# Nanobody replacements against Trametes C-factor

The target was C-factor from Trametes: MASKKTIVHVSSTGGSLGSIERVGARLVSYGMSKTALNMLARKQQAERPDFTILTVCPGWVKTGLGGDAAPLEPSESVAGLMKIITSATESDKGKYVRYNGEIIPW

The starting nanobody, numbered sequentially like the target, was: QVQLQESGGGLVQAGGSLRLSCAASGNILGDENHGWYRQAPGKEREFVAAIEADGFLYYADSVKGRFTISRDNAKNTVYLQMNSLKPEDTAVYYCASDFNGYWGQGTQVTVSS

In silico complex, binder last:
Amino acid sequence: MASKKTIVHVSSTGGSLGSIERVGARLVSYGMSKTALNMLARKQQAERPDFTILTVCPGWVKTGLGGDAAPLEPSESVAGLMKIITSATESDKGKYVRYNGEIIPW
Amino acid sequence: QVQLQESGGGLVQAGGSLRLSCAASGNILGDENHGWYRQAPGKEREFVAAIEADGFLYYADSVKGRFTISRDNAKNTVYLQMNSLKPEDTAVYYCASDFNGYWGQGTQVTVSS
Repeated sequence: MASKKTIVHVSSTGGSLGSIERVGARLVSYGMSKTALNMLARKQQAERPDFTILTVCPGWVKTGLGGDAAPLEPSESVAGLMKIITSATESDKGKYVRYNGEIIPW
Repeated sequence: QVQLQESGGGLVQAGGSLRLSCAASGNILGDENHGWYRQAPGKEREFVAAIEADGFLYYADSVKGRFTISRDNAKNTVYLQMNSLKPEDTAVYYCASDFNGYWGQGTQVTVSS
């Protein structure tokens, strides 16, 4: 293939239905929005098998949203995400992963 | 709004243990990430441990294997269990949450040799 066509959706473990026992009943509105994004990602991968569709959780990052108390610098999160993106193969299409490589259940 | 209160600090001999508590109060949304930071005299504040709302854990390399962060959602309280304490762990320990500007006032931990 001449070039890789990759779409990355920035989601969160909060949208993972498979993680409900860990995540619990918290963050309902946020979780609903991220679950909707997860559905979009799943349907995109099904529609476009020629693309690599990755759904990622960036972790808790020092940003305006994440706050100064977050443990990750943006560079650390981005480095992890970039490693996932650039090393993705056919077997990685449609995966839901945390910045550190941990596979997140849908 | 949100108020964070640390407790459980004190004087302990090297090799000993302490458990710090961070009780959150006020109008909390209930789904928050929490962290522990520490600052020794003359040094910059440094990260110790954090727990995300989803339970994912972070530890600084210097405390990994000795410290354990945990959360009691019913009490809206986050704990830091500190084992095998070293003089290098002496610092003021601060609790923080992911809503910017919410930090506790700190609790002193002093580890004597």

All structures and binding outcomes here were computed, not measured.

## Trial 1: E32L

Binder E32, in CDR1, had no consistent contact with the target. Replacing it with leucine was expected to make little difference, so the starting design remained the current lead. L32 rested against target R26, but this added contact apparently offered little by itself.

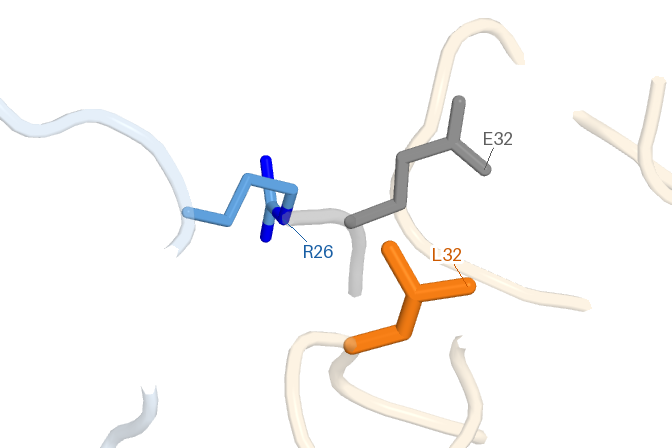
E32L beside target R26, with the old side chain in gray, the new one in orange and target residues in blue. The close-ups each come from a single predicted structure, whose polar contacts are dashed; the text follows the consensus of the predictions, so the two can differ.

## Trial 2: G101S

Serine replaced binder G101, a CDR3 residue with no regular target partner. The expected effect was neutral, and the replacement was not kept. S101 only grazed target G67, while binder F99 gained contact with target L27. A small polar side chain seemed to fit here without finding a hydrogen-bond partner on the target.

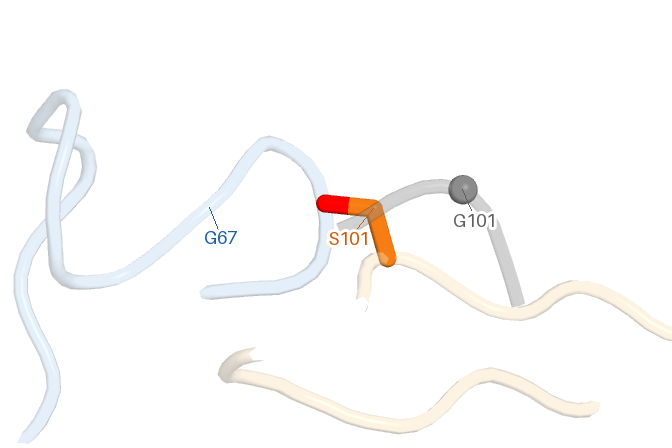
G101S near target G67, with the old binder laid onto the new pose.

## Trial 3: F56G

Binder F56, in CDR2, lay against target R98. Reducing it to glycine was expected to hurt, and F56 stayed. G56 only brushed target R22 and R98, and binder D54 lost its salt bridge to R98, although binder A53 reached target L27 and the binder G55 backbone hydrogen-bonded to R22. The aromatic ring may have held the arginine in place for the salt bridge.

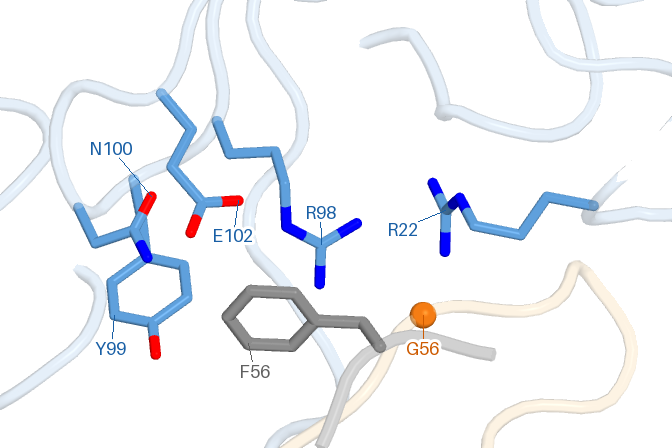
F56G with target R22, R98, Y99, N100 and E102.

## Trial 4: G30Q, D31F, N33I and A53R

Among the binder residues replaced, N33 sat against target W60, D31 skimmed R26, A53 lightly touched R22 and V23, and G30 had no stable contact. Together, the replacements were expected to hurt severely and were discarded. No reliable bound arrangement emerged, so contacts could not explain the result or single out a cause.

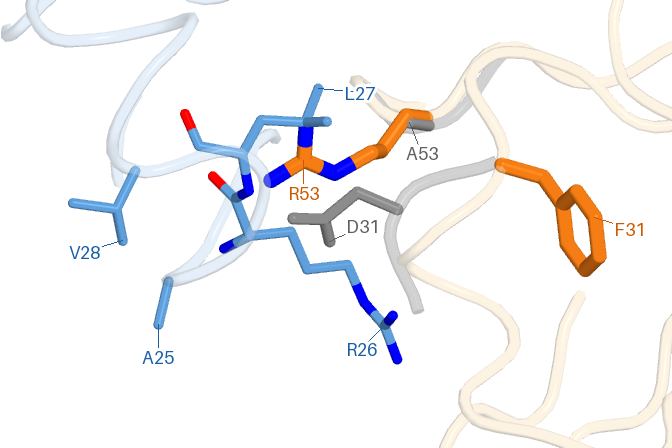
A53R and D31F near target A25, R26, L27 and V28, with the variant laid onto the earlier design's pose.

## Trial 5: D31R, A53P, G55W and D98T

Binder D98 leaned on target W60, whereas the other positions made only glancing contacts: D31 with target R26, A53 with R22 and V23, and G55 with R22. This combination was expected to hurt, leaving the current lead unchanged.

The R31 backbone hydrogen-bonded to R26, P53 settled against V23 and T98 stayed on W60, but the large W55 hardly reached R22. Binder Y37 lost its hydrogen bond to target K62, and binder D54 lost its packing against target T13. Those losses may have outweighed the gains.

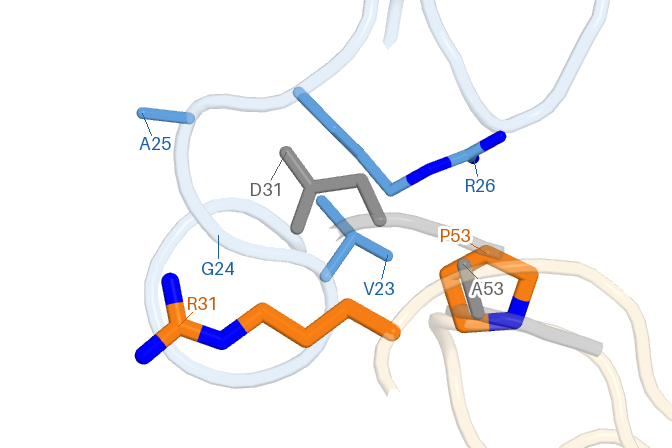
D31R and A53P near target V23, G24, A25 and R26, with the old binder laid onto the new pose.

## Trial 6: D98S

Binder D98, which contacted target W60 from CDR3, became serine. This was expected neither to help nor to hurt, and it was not carried forward. S98 still met W60, and binder A53 picked up target L27. The negative charge at binder position 98 therefore appeared dispensable.

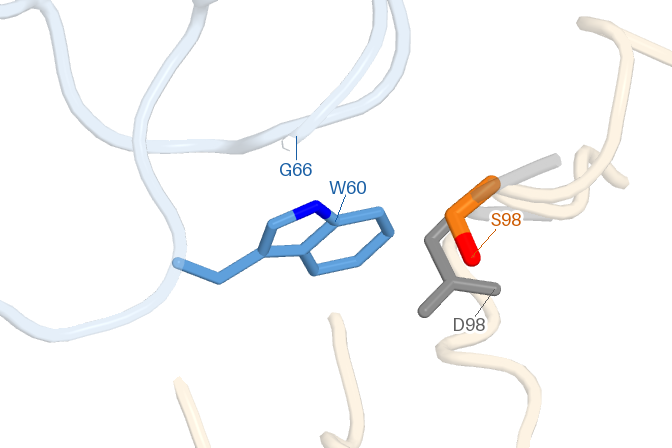
D98S with target W60 and G66.

## Trial 7: N33L, F56A, S97I and N100S

Before replacement, binder N33 and F56 lay against target W60 and R98, respectively. Binder S97 grazed target A69, and binder N100 had no lasting contact. The set was expected to hurt greatly and was dropped. The variant could not be placed on the target with confidence. Losing the F56 ring may have contributed, as in trial 3, but its share could not be separated from the rest.

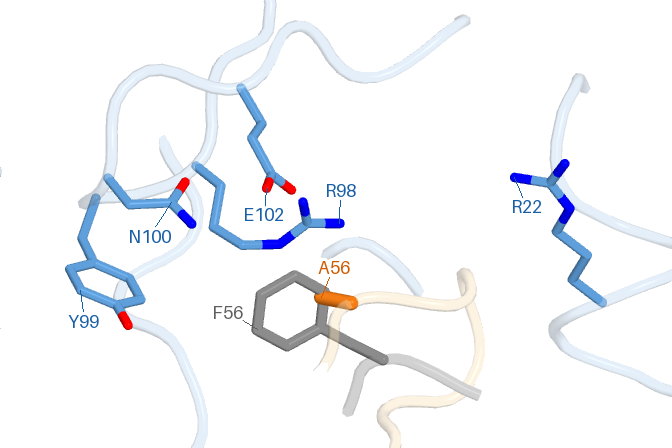
F56A with target R22, R98, Y99, N100 and E102.

## Trial 8: L29E, G30E, D98G and G101S

Binder L29, G30 and G101 had no consistent target partners, while D98 rested on target W60. Replacing all four was expected to help, and the variant became the current lead.

In CDR1, E29 now lay along target R26 and E30 touched it lightly. In CDR3, G98 only skimmed target W60 and G66, while S101 hydrogen-bonded to the backbone of target D68. Glutamates plausibly suited the positive arginine, although no salt bridge to it was seen. G101S alone had not formed the D68 bond, so it probably needed an accompanying replacement, perhaps the room or flexibility provided by G98.

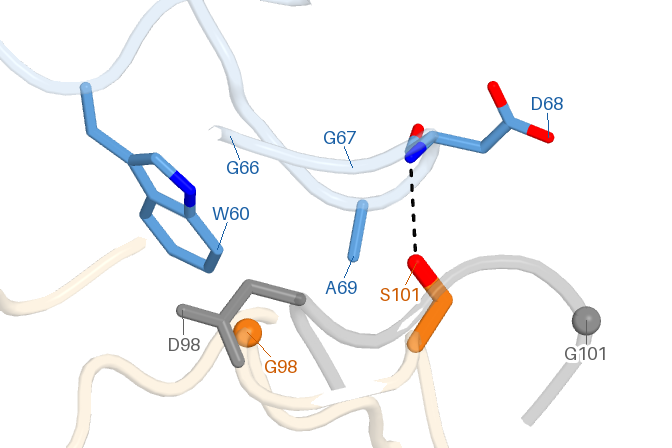
D98G and G101S with target W60, G66, G67, D68 and A69.

## Trial 9: E32L

In the current lead, binder E32 sat against target R26. Leucine at this position was now expected to help, and it was carried forward in the new current lead.

L32 nestled against target V23, R26 and L27. Binder E29 gained a backbone-to-backbone hydrogen bond with L27, while binder E30 met L27 and hydrogen-bonded to the backbone of target V28. Leucine likely suited the nonpolar surface formed by valine, leucine and the hydrocarbon stem of arginine. Since the same replacement had been neutral in trial 1, the trial 8 changes may have brought CDR1 within reach of this patch.

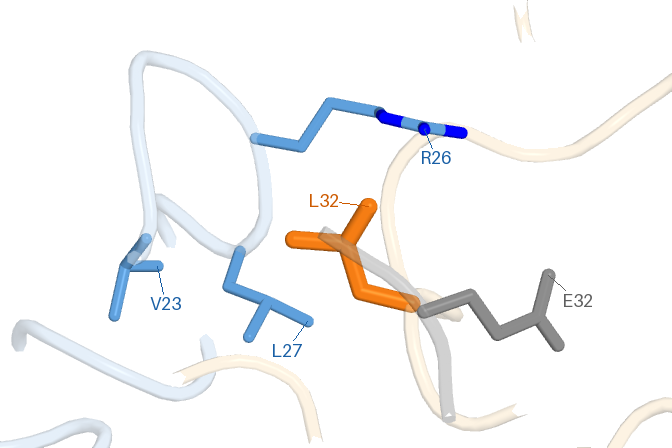
E32L with target V23, R26 and L27.

## Trial 10: E30G

Binder E30 contacted target L27 and S29 and hydrogen-bonded to the backbone of target V28, S29 and Y30. Returning it to glycine was expected to hurt, so the glutamate stayed. G30 retained only a faint touch on L27, and binder E52 lost contact with target G59. A carboxylate can accept hydrogen bonds from backbone NH groups, which probably let E30 anchor this stretch of the target.

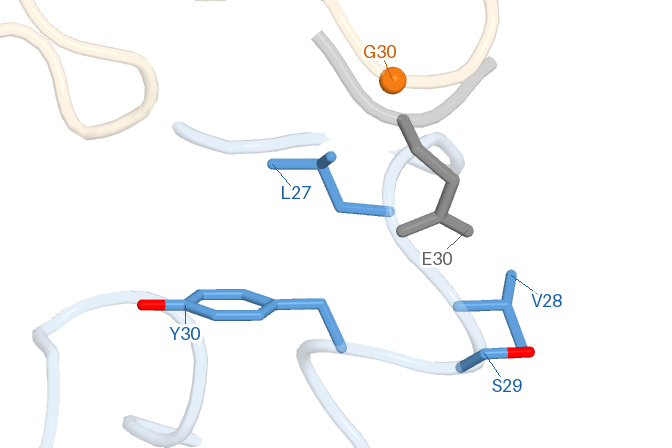
E30G with target L27, V28, S29 and Y30.

## Trial 11: G98N

Asparagine replaced binder G98, which had lightly touched target W60, G66 and G67. The replacement was expected to hurt and was not adopted. N98 made fuller contact with W60, but binder I28 lost its packing and backbone hydrogen bond with target R26, and binder E30 lost its bond to target V28. With CDR1 now engaged, a side chain at position 98 may have shifted the binder enough to loosen that loop.

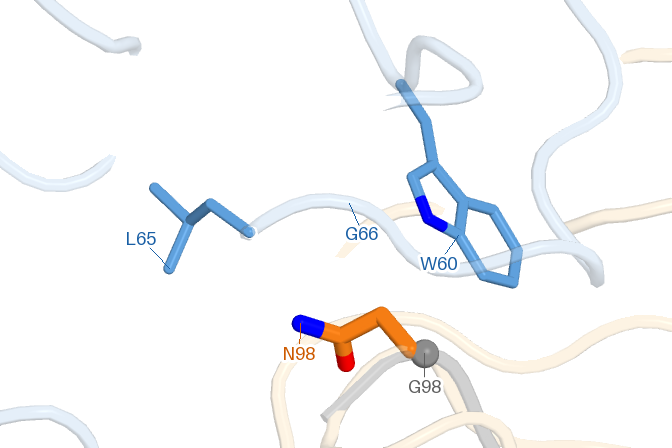
G98N with target W60, L65 and G66.

## Trial 12: E30F, A50M, D54Y and F56L

Binder E30 held the target stretch from L27 to Y30, and binder A50 fitted against target W60 and P71. Binder D54 hydrogen-bonded to target T13 and formed a salt bridge with target R98, which binder F56 also contacted. Changing these together was expected to hurt badly, and the current lead stood. No trustworthy pose was available to explain why. Lost carboxylates and crowding at position 50 were both plausible causes.

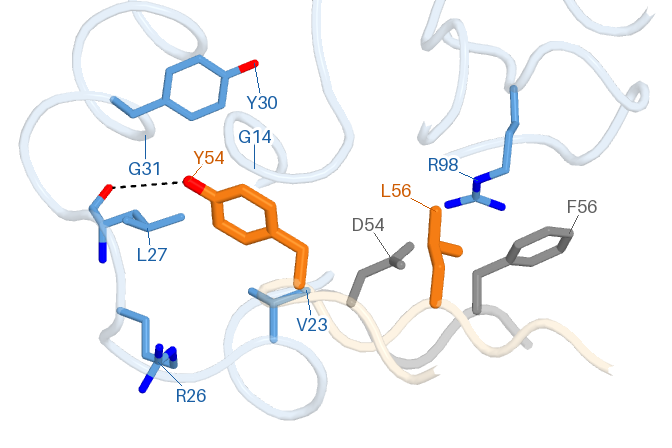
D54Y and F56L with target G14, V23, R26, L27, Y30, G31 and R98.

## Trial 13: N33M

Binder N33 lay against target W60. A methionine there was expected to hurt, and asparagine was retained. M33 still contacted W60, but binder E30 lost its hydrogen bond to the backbone of target Y30. The longer side chain may have nudged CDR1 out of position without gaining a new partner.

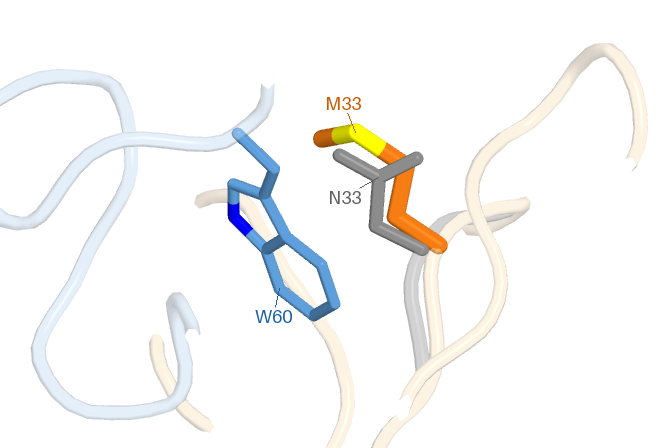
N33M beside target W60.

## Trial 14: E29I

Binder E29 ran alongside target R26 and shared a backbone hydrogen bond with target L27. Switching to isoleucine was expected to hurt, so E29 remained.

I29 kept both interactions and added target A25, while binder F99 reached L27. However, binder I28 lost its packing and hydrogen bond with R26, and binder E30 no longer rested on L27. Removing the negative charge near R26, or adding a branched side chain, may have altered how the loop sat.

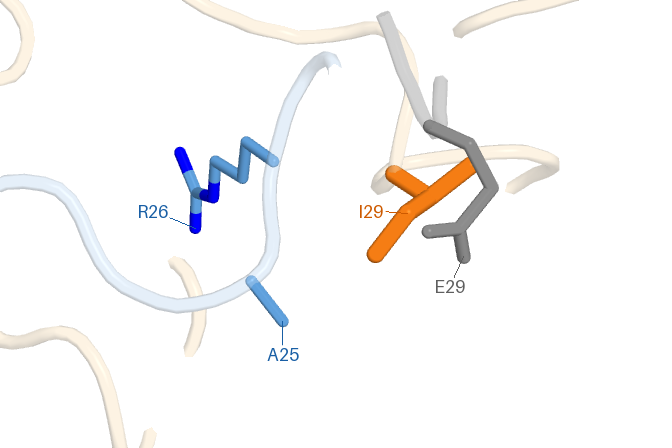
E29I with target A25 and R26.

## Trial 15: E29L, L32E, H34S and G98D

Binder E29 and L32 both engaged target R26 and L27, with L32 also covering V23. Binder H34 and G98 grazed target W60, and G98 also brushed G66 and G67. These replacements were expected to hurt substantially, and none was kept.

L29 and E32 had no stable target contacts, S34 still only grazed W60, and D98 leaned on it. The hydrogen bonds from binder I28 to target R26 and from binder E30 to target V28 disappeared. Undoing several adopted replacements at once probably released much of CDR1.

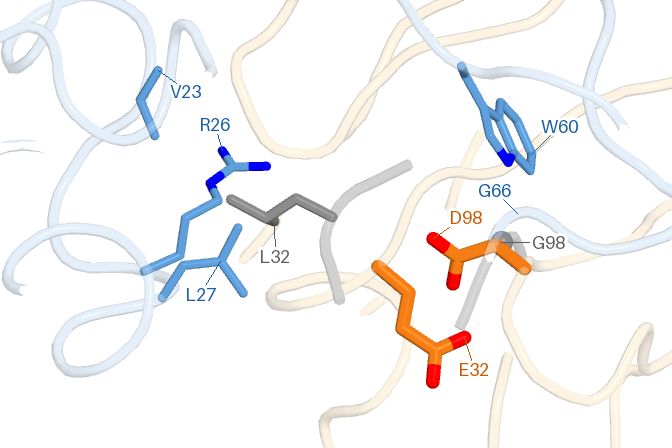
L32E and G98D with target V23, R26, L27, W60 and G66.

## Trial 16: D31T, A53L, D54V and Y58R

Binder D31 skimmed target R26 and L27, and A53 skimmed R22, V23 and L27. Binder D54 made polar bonds to target T13 and R98, while binder Y58 hydrogen-bonded to the target W60 backbone and lay against P71 and L72. As a group, the replacements were expected to hurt and were set aside.

T31 remained peripheral and L53 met V23. V54 contacted target T13, S19 and V23, and its backbone hydrogen-bonded to R22. R58 kept P71, formed a salt bridge with target E76 and hydrogen-bonded to target Y99, while binder F56 added target T13, E102 and I104. These gains apparently could not offset losing the polar bonds of D54 and Y58, together with the CDR1 links from I28 to target R26 and from E30 to target L27 and V28.

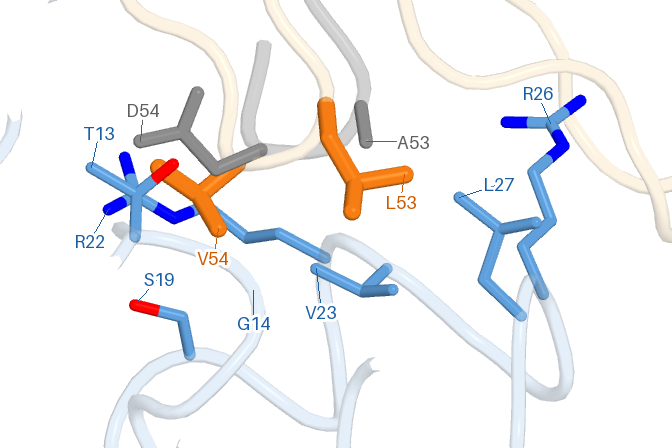
D54V and A53L with target T13, G14, S19, R22, V23, R26 and L27.

## Final design: L29E, G30E, E32L, D98G and G101S

The best design combined the replacements from trials 8 and 9: QVQLQESGGGLVQAGGSLRLSCAASGNIEEDLNHGWYRQAPGKEREFVAAIEADGFLYYADSVKGRFTISRDNAKNTVYLQMNSLKPEDTAVYYCASGFNSYWGQGTQVTVSS

It was predicted to bind far better than the starting nanobody, with moderate confidence in the modelled interface.

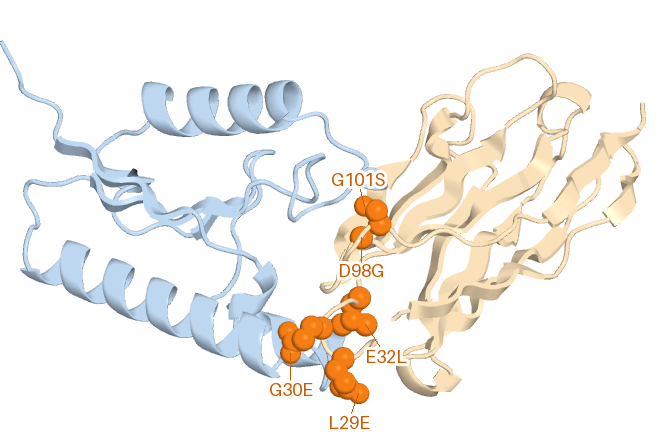
The final complex, with the target in pale blue, the binder in pale orange and side chains that differ from the start as orange spheres.

The predictions favored a CDR1 seated along target V23 and R26 to Y30, with glutamate at binder position 29 beside the arginine, glutamate at 30 bonding to the backbone and leucine at 32 covering the nonpolar patch. In that setting, they preferred asparagine over methionine at 33 and glycine over asparagine at 98. Binder S101 reached the target D68 backbone, although its own benefit was not established.

The favored design also kept binder E52, D54 and aromatic F56 around target R98, small A50 and aromatic Y58 near target W60 and P71, and framework Y37, F47 and W103 along target A69 to P71. Of these, only F56 was tested alone. The predictions disfavored stripping the side chain from binder E30 or F56, and adding local contacts at the cost of CDR1's hydrogen bonds.